# Interface changes in a nanobody against a thioesterase family protein

The nanobody covered a patch of strands and loops on its target, a thioesterase family protein. The strands presented mostly hydrophobic side chains, including a phenylalanine and several valines, while an adjoining loop mixed hydrophobic, polar and charged residues.

Target sequence: METFTCTVPVRFSDLDAAGVVNNAVYATYLEEARVAFAREVVGIDGHDEFPFFVVSLDLEYHAPIRELADVTVAVTVQHVGETSFTLAYELTVDDHLVAEAETVQVAVDFETGEKRPVPEEWRARLG

Starting nanobody: EVQLVESGGGVVQPGGSLRLSCVASRIVTKLNLIAWYRQTPGNQRDWLATISLNSGTVYADSVKGRFTVSRDNAKNTVYLQMNSLRPEDTALYYCRDILNDYWGQGTLVTVSS

Folding the sequences together gives this model.
């Protein structure tokens, strides 16, 4: 699996009174990138539920995001486990690194609430 | 050993509301992927709702619109807000850590006039 890249716009509501994106909002950019990754890499057609929950998020902030800009998010699959997979993220603005992150997603059966194996369609596309 | 503790159960009239809480029994245990279940005597536990670390939620059809799961990570607490309660909601309510398969002891909710 190679790196997937997408662009997430900074919204006016993301900025605080000082004109800087609130650190808590970075997780929203990761979520948008994860949705784009699912659509483009796995082939989810947009009306299907994403059968995973995020159970771990590690964020490292390198630089503030100022003004309304586009954030480029590079997403890489680091690991695919039995019931989970790990994504790594690099966030850049104008080619400058602003953040790095990792998330772990666990597959869940939305009818029973039970943890389940990563679906085979996903596994084939993730790794 | 019990790893999760539910509270907030009690007796309420039909149409009433209750808020249940789920906390870790040990201070160092951080709540993550938490689900709510309920059980009536002689029946299997029914899944109600799940909340993720970043507050993503999914609900069973039987409780959509009436129950809301939420969390306060500063307090390391997950909540189940139950509105428009009906007699058939009478049950023992459990929270569960999906990742580690921990269960609480349950808190009883009784809905009767």
């Amino acid at each position: 699996m190679e790196t997937f890249t997408c662009t997430v716009p900074v919204r006016f509501s993301d900025l605080d009174a000082a004109g800087v994106v609130n650190n808590a909002v970075y997780a929203t950019y990761l979520e948008e990138a994860r949705v784009a990754f699912a659509r483009e890499v796995v082939g989810i057609d947009g009306h299907d539920e994403f059968p995973f929950f995020v159970v771990s998020l590690d964020l490292e902030y390198h630089a503030p995001i100022r003004e309304l800009a586009d954030v480029t998010v590079a997403v890489t699959v680091q690991h695919v486990g039995e019931t989970s997979f790990t994504l790594a993220y690099e966030l850049t603005v104008d080619d400058h690194l602003v953040a790095e992150a990792e998330t772990v997603q666990v597959a869940v059966d939305f009818e029973t609430g039970e943890k389940r194996p990563v679906p085979e369609e996903w596994r084939a596309r993730l790794g | 050993e019990v790893q999760l503790v539910e509270s907030g159960g009690g007796v309420v009239q039909p149409g009433g509301s209750l808020r249940l809480s789920c906390v870790a029994s040990r201070i160092v245990t951080k709540l993550n992927l938490i689900a709510w279940y309920r059980q009536t005597p002689g029946n299997q536990r029914d899944w109600l709702a799940t909340i993720s670390l970043n507050s993503g939620t999914v609900y069973a059809d039987s409780v959509k619109g009436r129950f809301t799961v939420s969390r306060d990570n500063a307090k390391n607490t997950v909540y189940l807000q139950m509105n428009s309660l009906r007699p058939e909601d009478t049950a023992l309510y459990y929270c569960r850590d999906i990742l580690n398969d921990y269960w609480g002891q349950g808190t009883l909710v009784t809905v009767s006039s």

All structures and outcomes were computed, so every shift in binding is a prediction rather than a measurement. Numbering is sequential along each chain and follows no antibody scheme.

In the starting model, binder Leu33 (CDR1) and Thr50, Ser52 and Val58 (CDR2) gathered around target Phe53, while binder Asn32, Leu33 and Leu99 met target Val55. Framework Trp47 and the CDR3 residues Arg96, Ile98 and Leu99 engaged the target loop between Phe110 and Lys115. Each candidate was made from, and compared with, the working design, meaning the best design up to that point.

## Val58Leu/Arg96Leu

Predicted affinity decreased with Val58Leu/Arg96Leu. Binder Leu58 lay against target Phe53 and Phe110 as valine had, but Leu96 gave up arginine's salt bridge to target Glu114 and found no lasting partner. Framework Tyr37 gained a hydrogen bond to the backbone of target Thr112. The lost charge pair was a likely cost, although the changes were not separated.

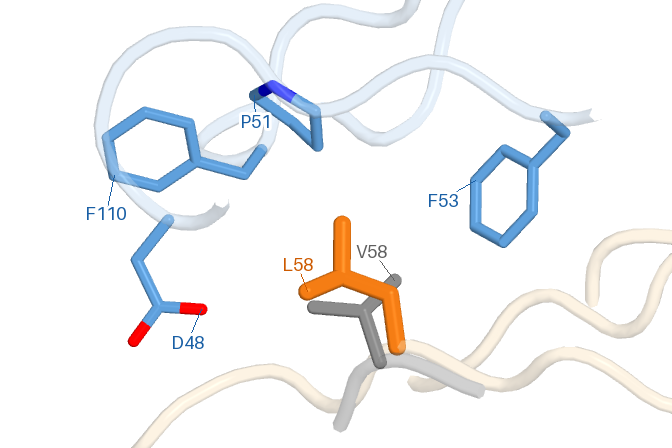
Val58Leu is shown with the old side chain in gray, the new one in orange, and target Asp48, Pro51, Phe53 and Phe110 in blue. Dashes in these pictures mark polar contacts in a single prediction; some don't hold up in repeat predictions, and the text doesn't count them.

## Asn32Asp

Asn32Asp was expected to hurt binding greatly. The CDR1 asparagine had touched target Val55 and hydrogen-bonded to its backbone, whereas the candidate could not be placed reliably on the target. Aspartate has nearly the same shape but is charged and lacks the amide donor, which may have made it a poor partner for that backbone.

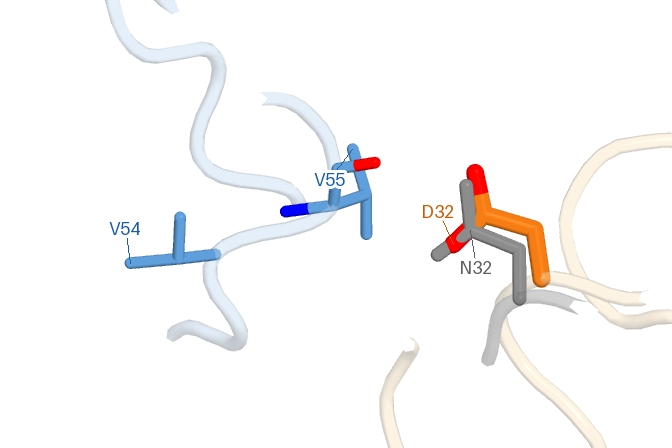
Asn32Asp is shown beside target Val54 and Val55.

## Asn32Leu/Thr50Phe

A large decrease in predicted affinity followed Asn32Leu/Thr50Phe, and the bound arrangement became uncertain. A leucine side chain could not reproduce the hydrogen bond from binder Asn32 to target Val55. Phenylalanine may also have crowded the space where the small Thr50 had met target Phe53. Either change could have been responsible.

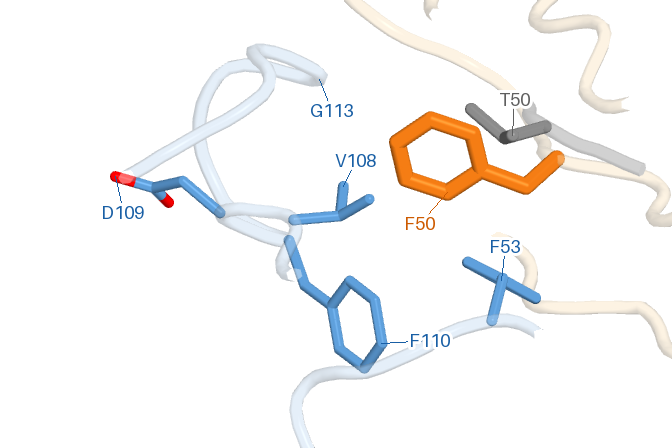
Thr50Phe is shown among target Phe53, Val108, Asp109, Phe110 and Gly113.

## Leu33Phe

Leu33Phe sharply decreased predicted affinity. The CDR1 leucine had rested against target Phe53 and Val55, and no dependable complex emerged with phenylalanine in its place. Since both residues are hydrophobic, the difficulty probably lay in fitting a larger, rigid ring against the strand.

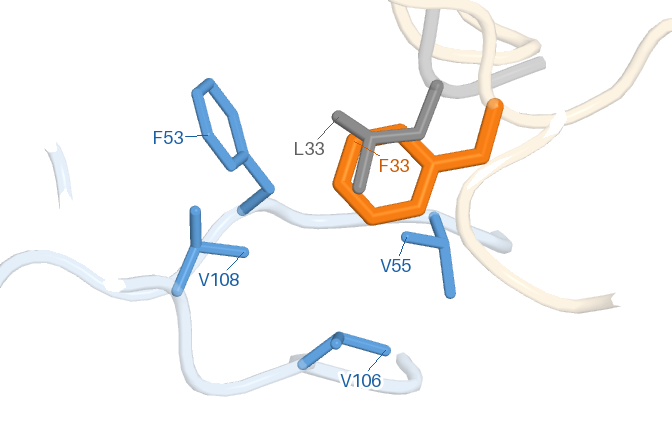
Leu33Phe is shown with target Phe53, Val55, Val106 and Val108.

## Val58Lys

Val58Lys increased predicted affinity and was carried into the working design. Lysine kept valine's contacts with target Phe53 and Phe110 and added a salt bridge to target Glu49. Its hydrocarbon stem apparently suited the rings while its charged tip reached the acid. Binder Tyr37 also gained a hydrogen bond to the backbone of target Thr112, but that bond had accompanied a decrease with Val58Leu/Arg96Leu and so was no guarantee of improvement.

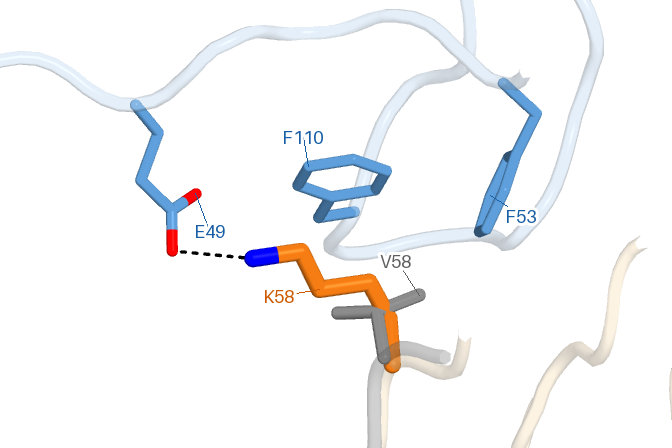
Val58Lys is shown near target Glu49, Phe53 and Phe110.

## Asn32Met/Ser52Ile

With Asn32Met/Ser52Ile, predicted affinity decreased steeply, and no reliable binding mode was found. Methionine lacked the amide through which binder Asn32 had bonded to the backbone of target Val55. Isoleucine introduced a branched hydrocarbon where Ser52 had touched target Phe53. The result was consistent with a need for asparagine at binder position 32, without isolating it.

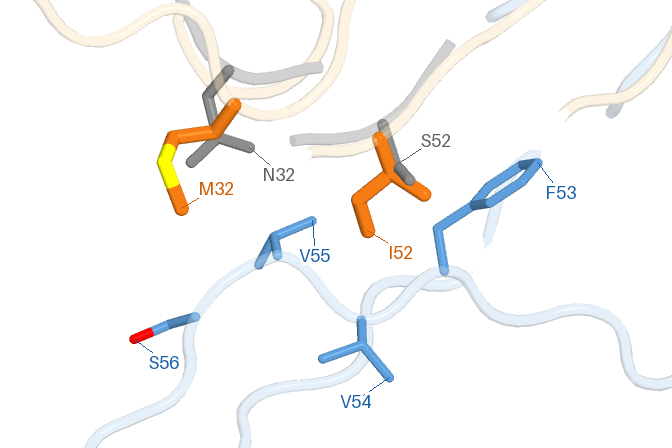
Ser52Ile and Asn32Met are shown along target Phe53, Val54, Val55 and Ser56.

## Thr50Met

Thr50Met was expected to hurt binding. Threonine at this CDR2 position had contacted target Phe53, and methionine extended that reach to target Val108 and Gly113. The added contacts did not explain the decrease, though a longer, flexible chain may have been costly to accommodate.

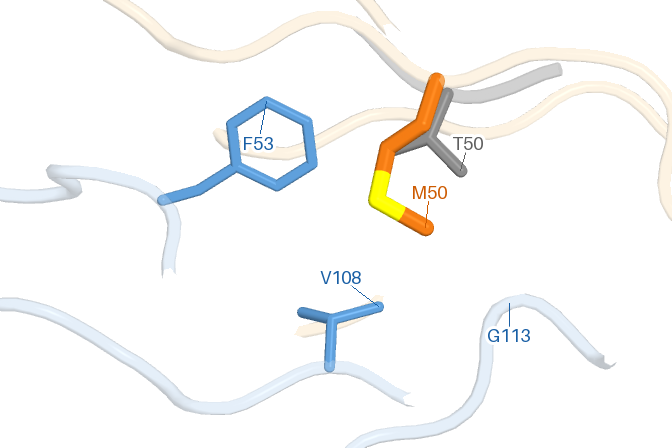
Thr50Met is shown with target Phe53, Val108 and Gly113.

## Ser52Trp/Lys58Met

The candidate carrying Ser52Trp/Lys58Met had much lower predicted affinity, and its position on the target was unresolved. Neutral methionine could not keep the salt bridge between binder Lys58 and target Glu49. Tryptophan, far larger than serine, may also have been hard to fit beside target Phe53.

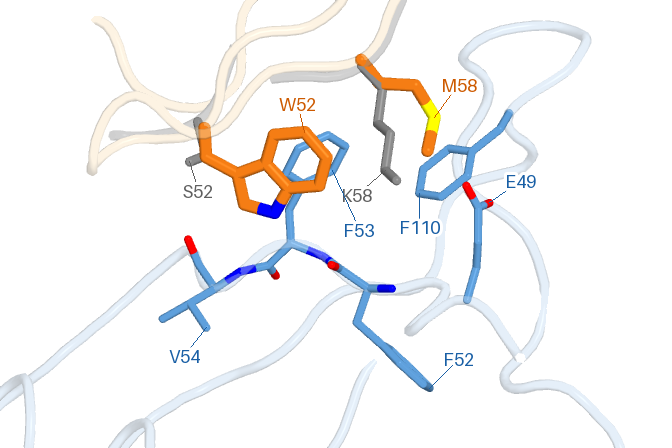
Lys58Met and Ser52Trp are overlaid on the earlier design's pose, with target Glu49, Phe52, Phe53, Val54 and Phe110.

## Leu33Phe/Ile98Val

Combining Leu33Phe with Ile98Val greatly decreased predicted affinity. Binder Leu33 had contacted target Phe53 and Val55, and Ile98 had contacted target Lys115, but the candidate gave no trustworthy structure for comparison. Leu33Phe alone had behaved similarly, so little could be inferred about the shorter side chain in CDR3.

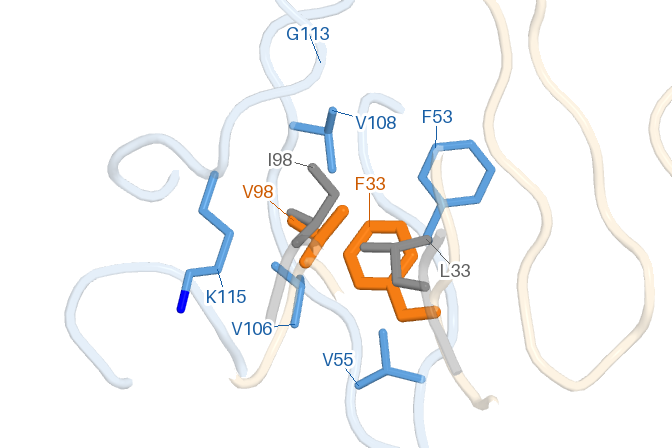
Leu33Phe and Ile98Val are shown with target Phe53, Val55, Val106, Val108, Gly113 and Lys115.

## Leu99Arg

Leu99Arg decreased predicted affinity. The CDR3 leucine had lain against target Val55 and Val106, with its backbone hydrogen-bonded to target Lys115. Arginine still touched Val55 and bonded to its backbone, but lost the other interactions. Binder Tyr37 gained a bond to the backbone of target Gly113. The new polar contacts apparently did not make up for leucine's fit against the valines and the loop.

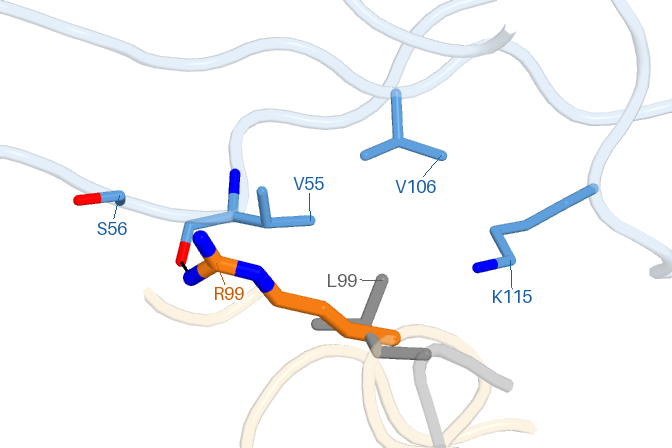
Leu99Arg is shown beside target Val55, Ser56, Val106 and Lys115.

## Ile98Tyr

Ile98Tyr was expected to hurt binding severely. Isoleucine had leaned on target Lys115, whereas the tyrosine candidate had no well-defined placement. A bulky aromatic ring may not have fitted between CDR3 and the target loop.

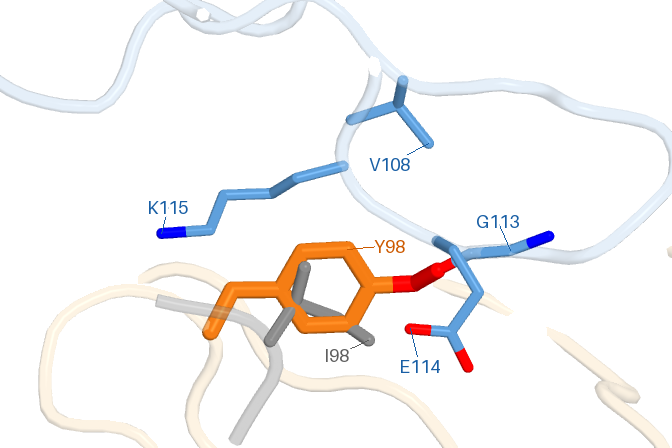
Ile98Tyr is shown with target Val108, Gly113, Glu114 and Lys115.

## Ser52Ile/Arg96Leu

Predicted affinity fell far below that of the working design with Ser52Ile/Arg96Leu, and the complex could not be modelled with confidence. The changes added bulk beside target Phe53 and removed the positive partner of target Glu114. Each had already appeared in an unfavorable pair, but neither was tested alone.

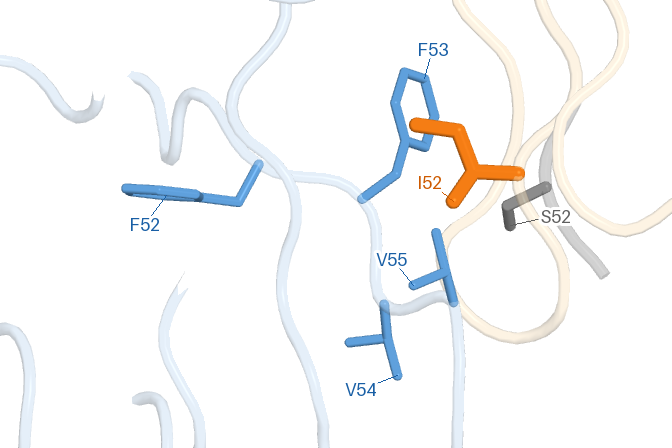
Ser52Ile is superimposed on the earlier design's pose, with target Phe52, Phe53, Val54 and Val55.

## Ser52Asn/Ile98Val

Ser52Asn/Ile98Val was expected to help binding, and both changes joined Lys58 in the working design. Binder Asn52 kept the contact with target Phe53 and added a hydrogen bond to the backbone of target Val54. Val98 only grazed target Gly113 and Lys115, where isoleucine had rested on the lysine. Elsewhere, binder Tyr37 bonded to the backbone of target Gly113, and binder Leu53 met target Val55. The new bond to the strand was a plausible source of the gain, but a contribution from the smaller valine could not be excluded.

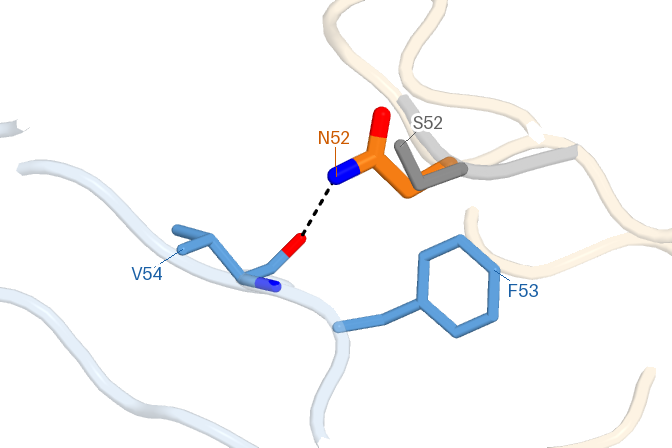
Ser52Asn is shown next to target Phe53 and Val54.

## Val98Asp

Val98Asp produced a large decrease in predicted affinity and left the binding mode in doubt. Valine had made only glancing contact with target Gly113 and Lys115, so lost packing was an unlikely explanation. A carboxylate may have been costly to shield from water, or repelled by nearby target Glu114.

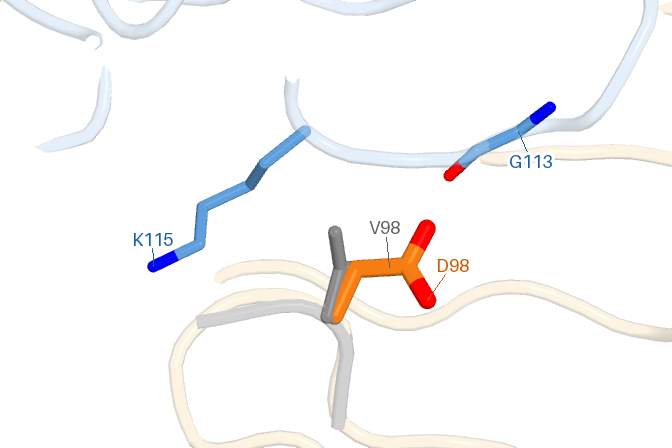
Val98Asp is laid onto the earlier design's pose, with target Gly113 and Lys115.

## Thr50Met/Val98Gln

For Thr50Met/Val98Gln, predicted affinity decreased strongly. Methionine again reached past target Phe53 to Val108 and Gly113. Glutamine replaced valine's light touch with a hydrogen bond to the backbone of target Gly113, while binder Tyr37 lost its bond to that residue. The candidate thus seemed to trade one bond for another while carrying a methionine that had been unfavorable alone.

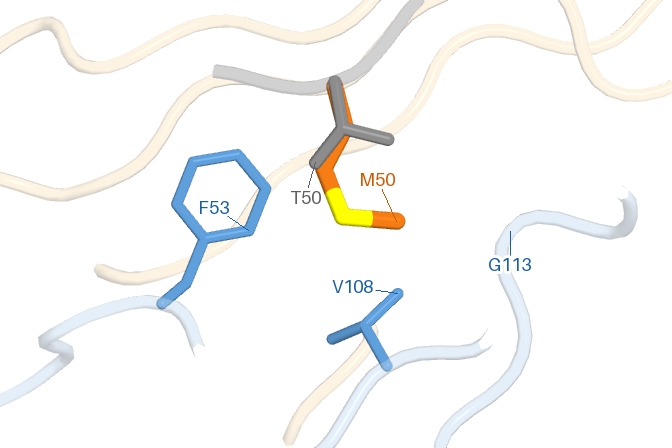
Thr50Met is shown facing target Phe53, Val108 and Gly113.

## Thr50Pro/Thr57Ser

Thr50Pro/Thr57Ser was expected to hurt binding substantially, and no credible bound structure was obtained. In CDR2, Thr50 had sat against target Phe53, which Thr57 had only brushed. Proline restricts the backbone and removes its amide hydrogen, so it may have distorted the binder's strand, although the serine's share was unknown.

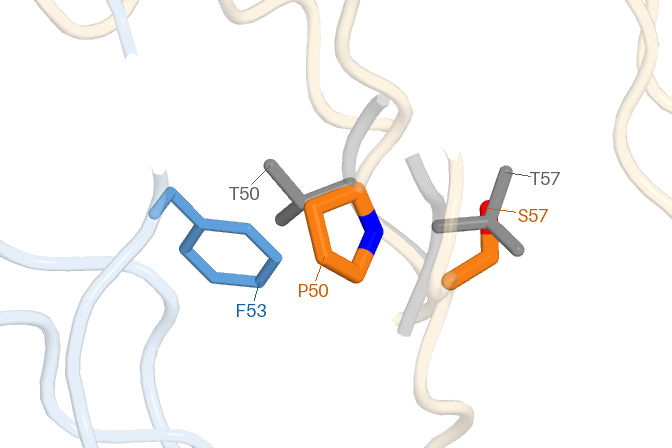
Thr50Pro and Thr57Ser are shown with target Phe53.

## Leu99Glu

Leu99Glu greatly decreased predicted affinity. Glutamate retained the contact with target Val55 and the backbone hydrogen bond to target Lys115, but lost target Val106. Binder Leu53 gained a contact with target Val54. As with arginine, a charged side chain seemed poorly matched to the hydrophobic surface that leucine had covered.

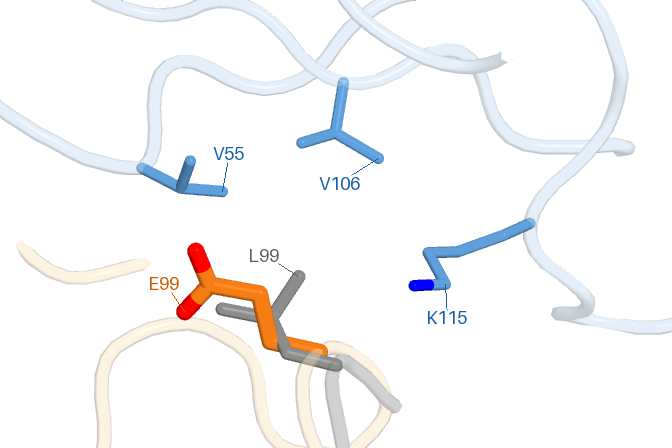
Leu99Glu is shown with target Val55, Val106 and Lys115.

## Asn54Leu/Arg96Lys

Predicted affinity increased with Asn54Leu/Arg96Lys, and both changes entered the working design. In CDR2, Asn54 had scarcely reached target Leu57, whereas leucine settled against target Val54 and Leu57. Neighboring binder Leu53 also met target Val54. Lys96 preserved the salt bridge to target Glu114, although binder Asp101 now lay close to that like charge. Wider hydrophobic coverage of the strand offered a reasonable explanation, but neither change was isolated.

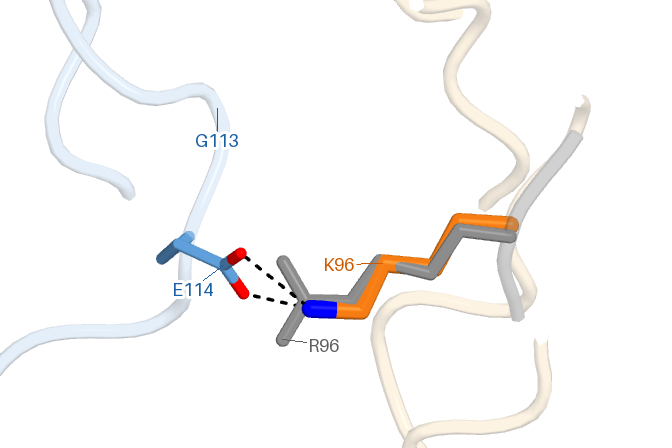
Arg96Lys is shown beside target Gly113 and Glu114.

## Lys96His/Leu99Glu

Lys96His/Leu99Glu brought a steep decrease in predicted affinity. Histidine, shorter and usually neutral, lost the salt bridge to target Glu114 and made no persistent contact. Glu99 kept leucine's contacts with target Val55, Val106 and Lys115, but placed a charge against the valines. Binder Asn32 and Val98 gained contacts with target Val55 and Lys115, respectively, while binder Leu54 left target Val54 and binder Asp101 was no longer near Glu114. Leu99Glu alone had been very unfavorable, so histidine's separate cost was unclear.

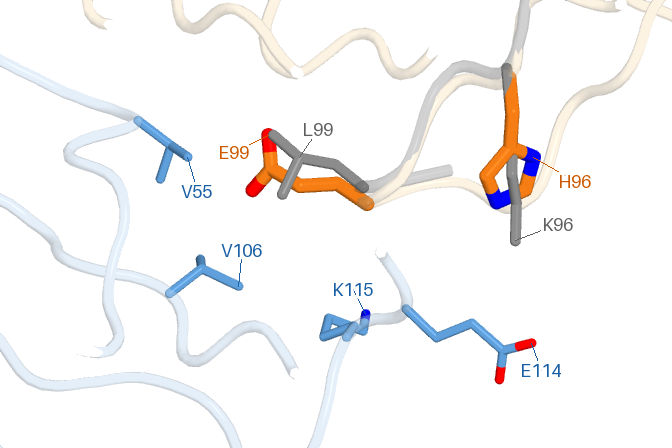
Leu99Glu and Lys96His are shown with target Val55, Val106, Glu114 and Lys115.

## Ser52Asn/Asn54Leu/Val58Lys/Arg96Lys/Ile98Val

The best design overall carried these five changes. Its predicted affinity was far higher than that of the starting nanobody, and its interface was modelled with confidence.

Final nanobody: EVQLVESGGGVVQPGGSLRLSCVASRIVTKLNLIAWYRQTPGNQRDWLATINLLSGTKYADSVKGRFTVSRDNAKNTVYLQMNSLRPEDTALYYCKDVLNDYWGQGTLVTVSS

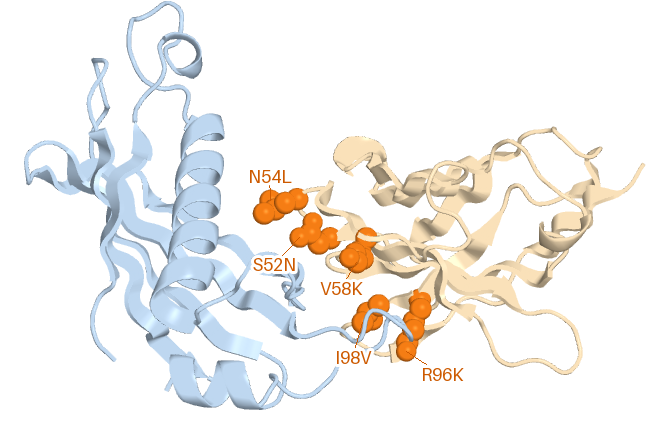
The whole final complex is shown with the target in pale blue, the binder in pale orange and the side chains that differ from the start as orange spheres.

On the target's strands, the predictions favored moderately sized hydrophobic side chains. Binder Leu33 covered target Phe53 and Val55, binder Leu99 covered target Val55 and Val106, and binder Leu53 and Leu54 spread along the target from Val54 to Leu57. Asparagines at binder positions 32 and 52 complemented this packing with hydrogen bonds to the strand's backbone, and the binder's small Thr50 was preferred beside target Phe53.

At the target's loop, the favored design used framework Trp47 against target Phe110, Thr112 and Gly113, and framework Tyr37 for bonds to the backbone, although neither position was varied. The predictions favored a positive residue at binder position 96, opposite target Glu114, and a compact aliphatic residue at 98. Lysine was preferred at binder position 58, against target Phe53 and Phe110, though its salt bridge to target Glu49 was absent from the final model.

The predictions argued against aromatic bulk at binder positions 33 and 98, methionine at 50, aspartate at 32 or 98, and charge of either sign at 99. Large hydrophobic residues at 52 and loss of the positive charge at 96 were also disfavored, on the weaker evidence of paired changes. Overall, they favored side chains that matched the local space and polarity while preserving the hydrogen bonds to the target's backbone.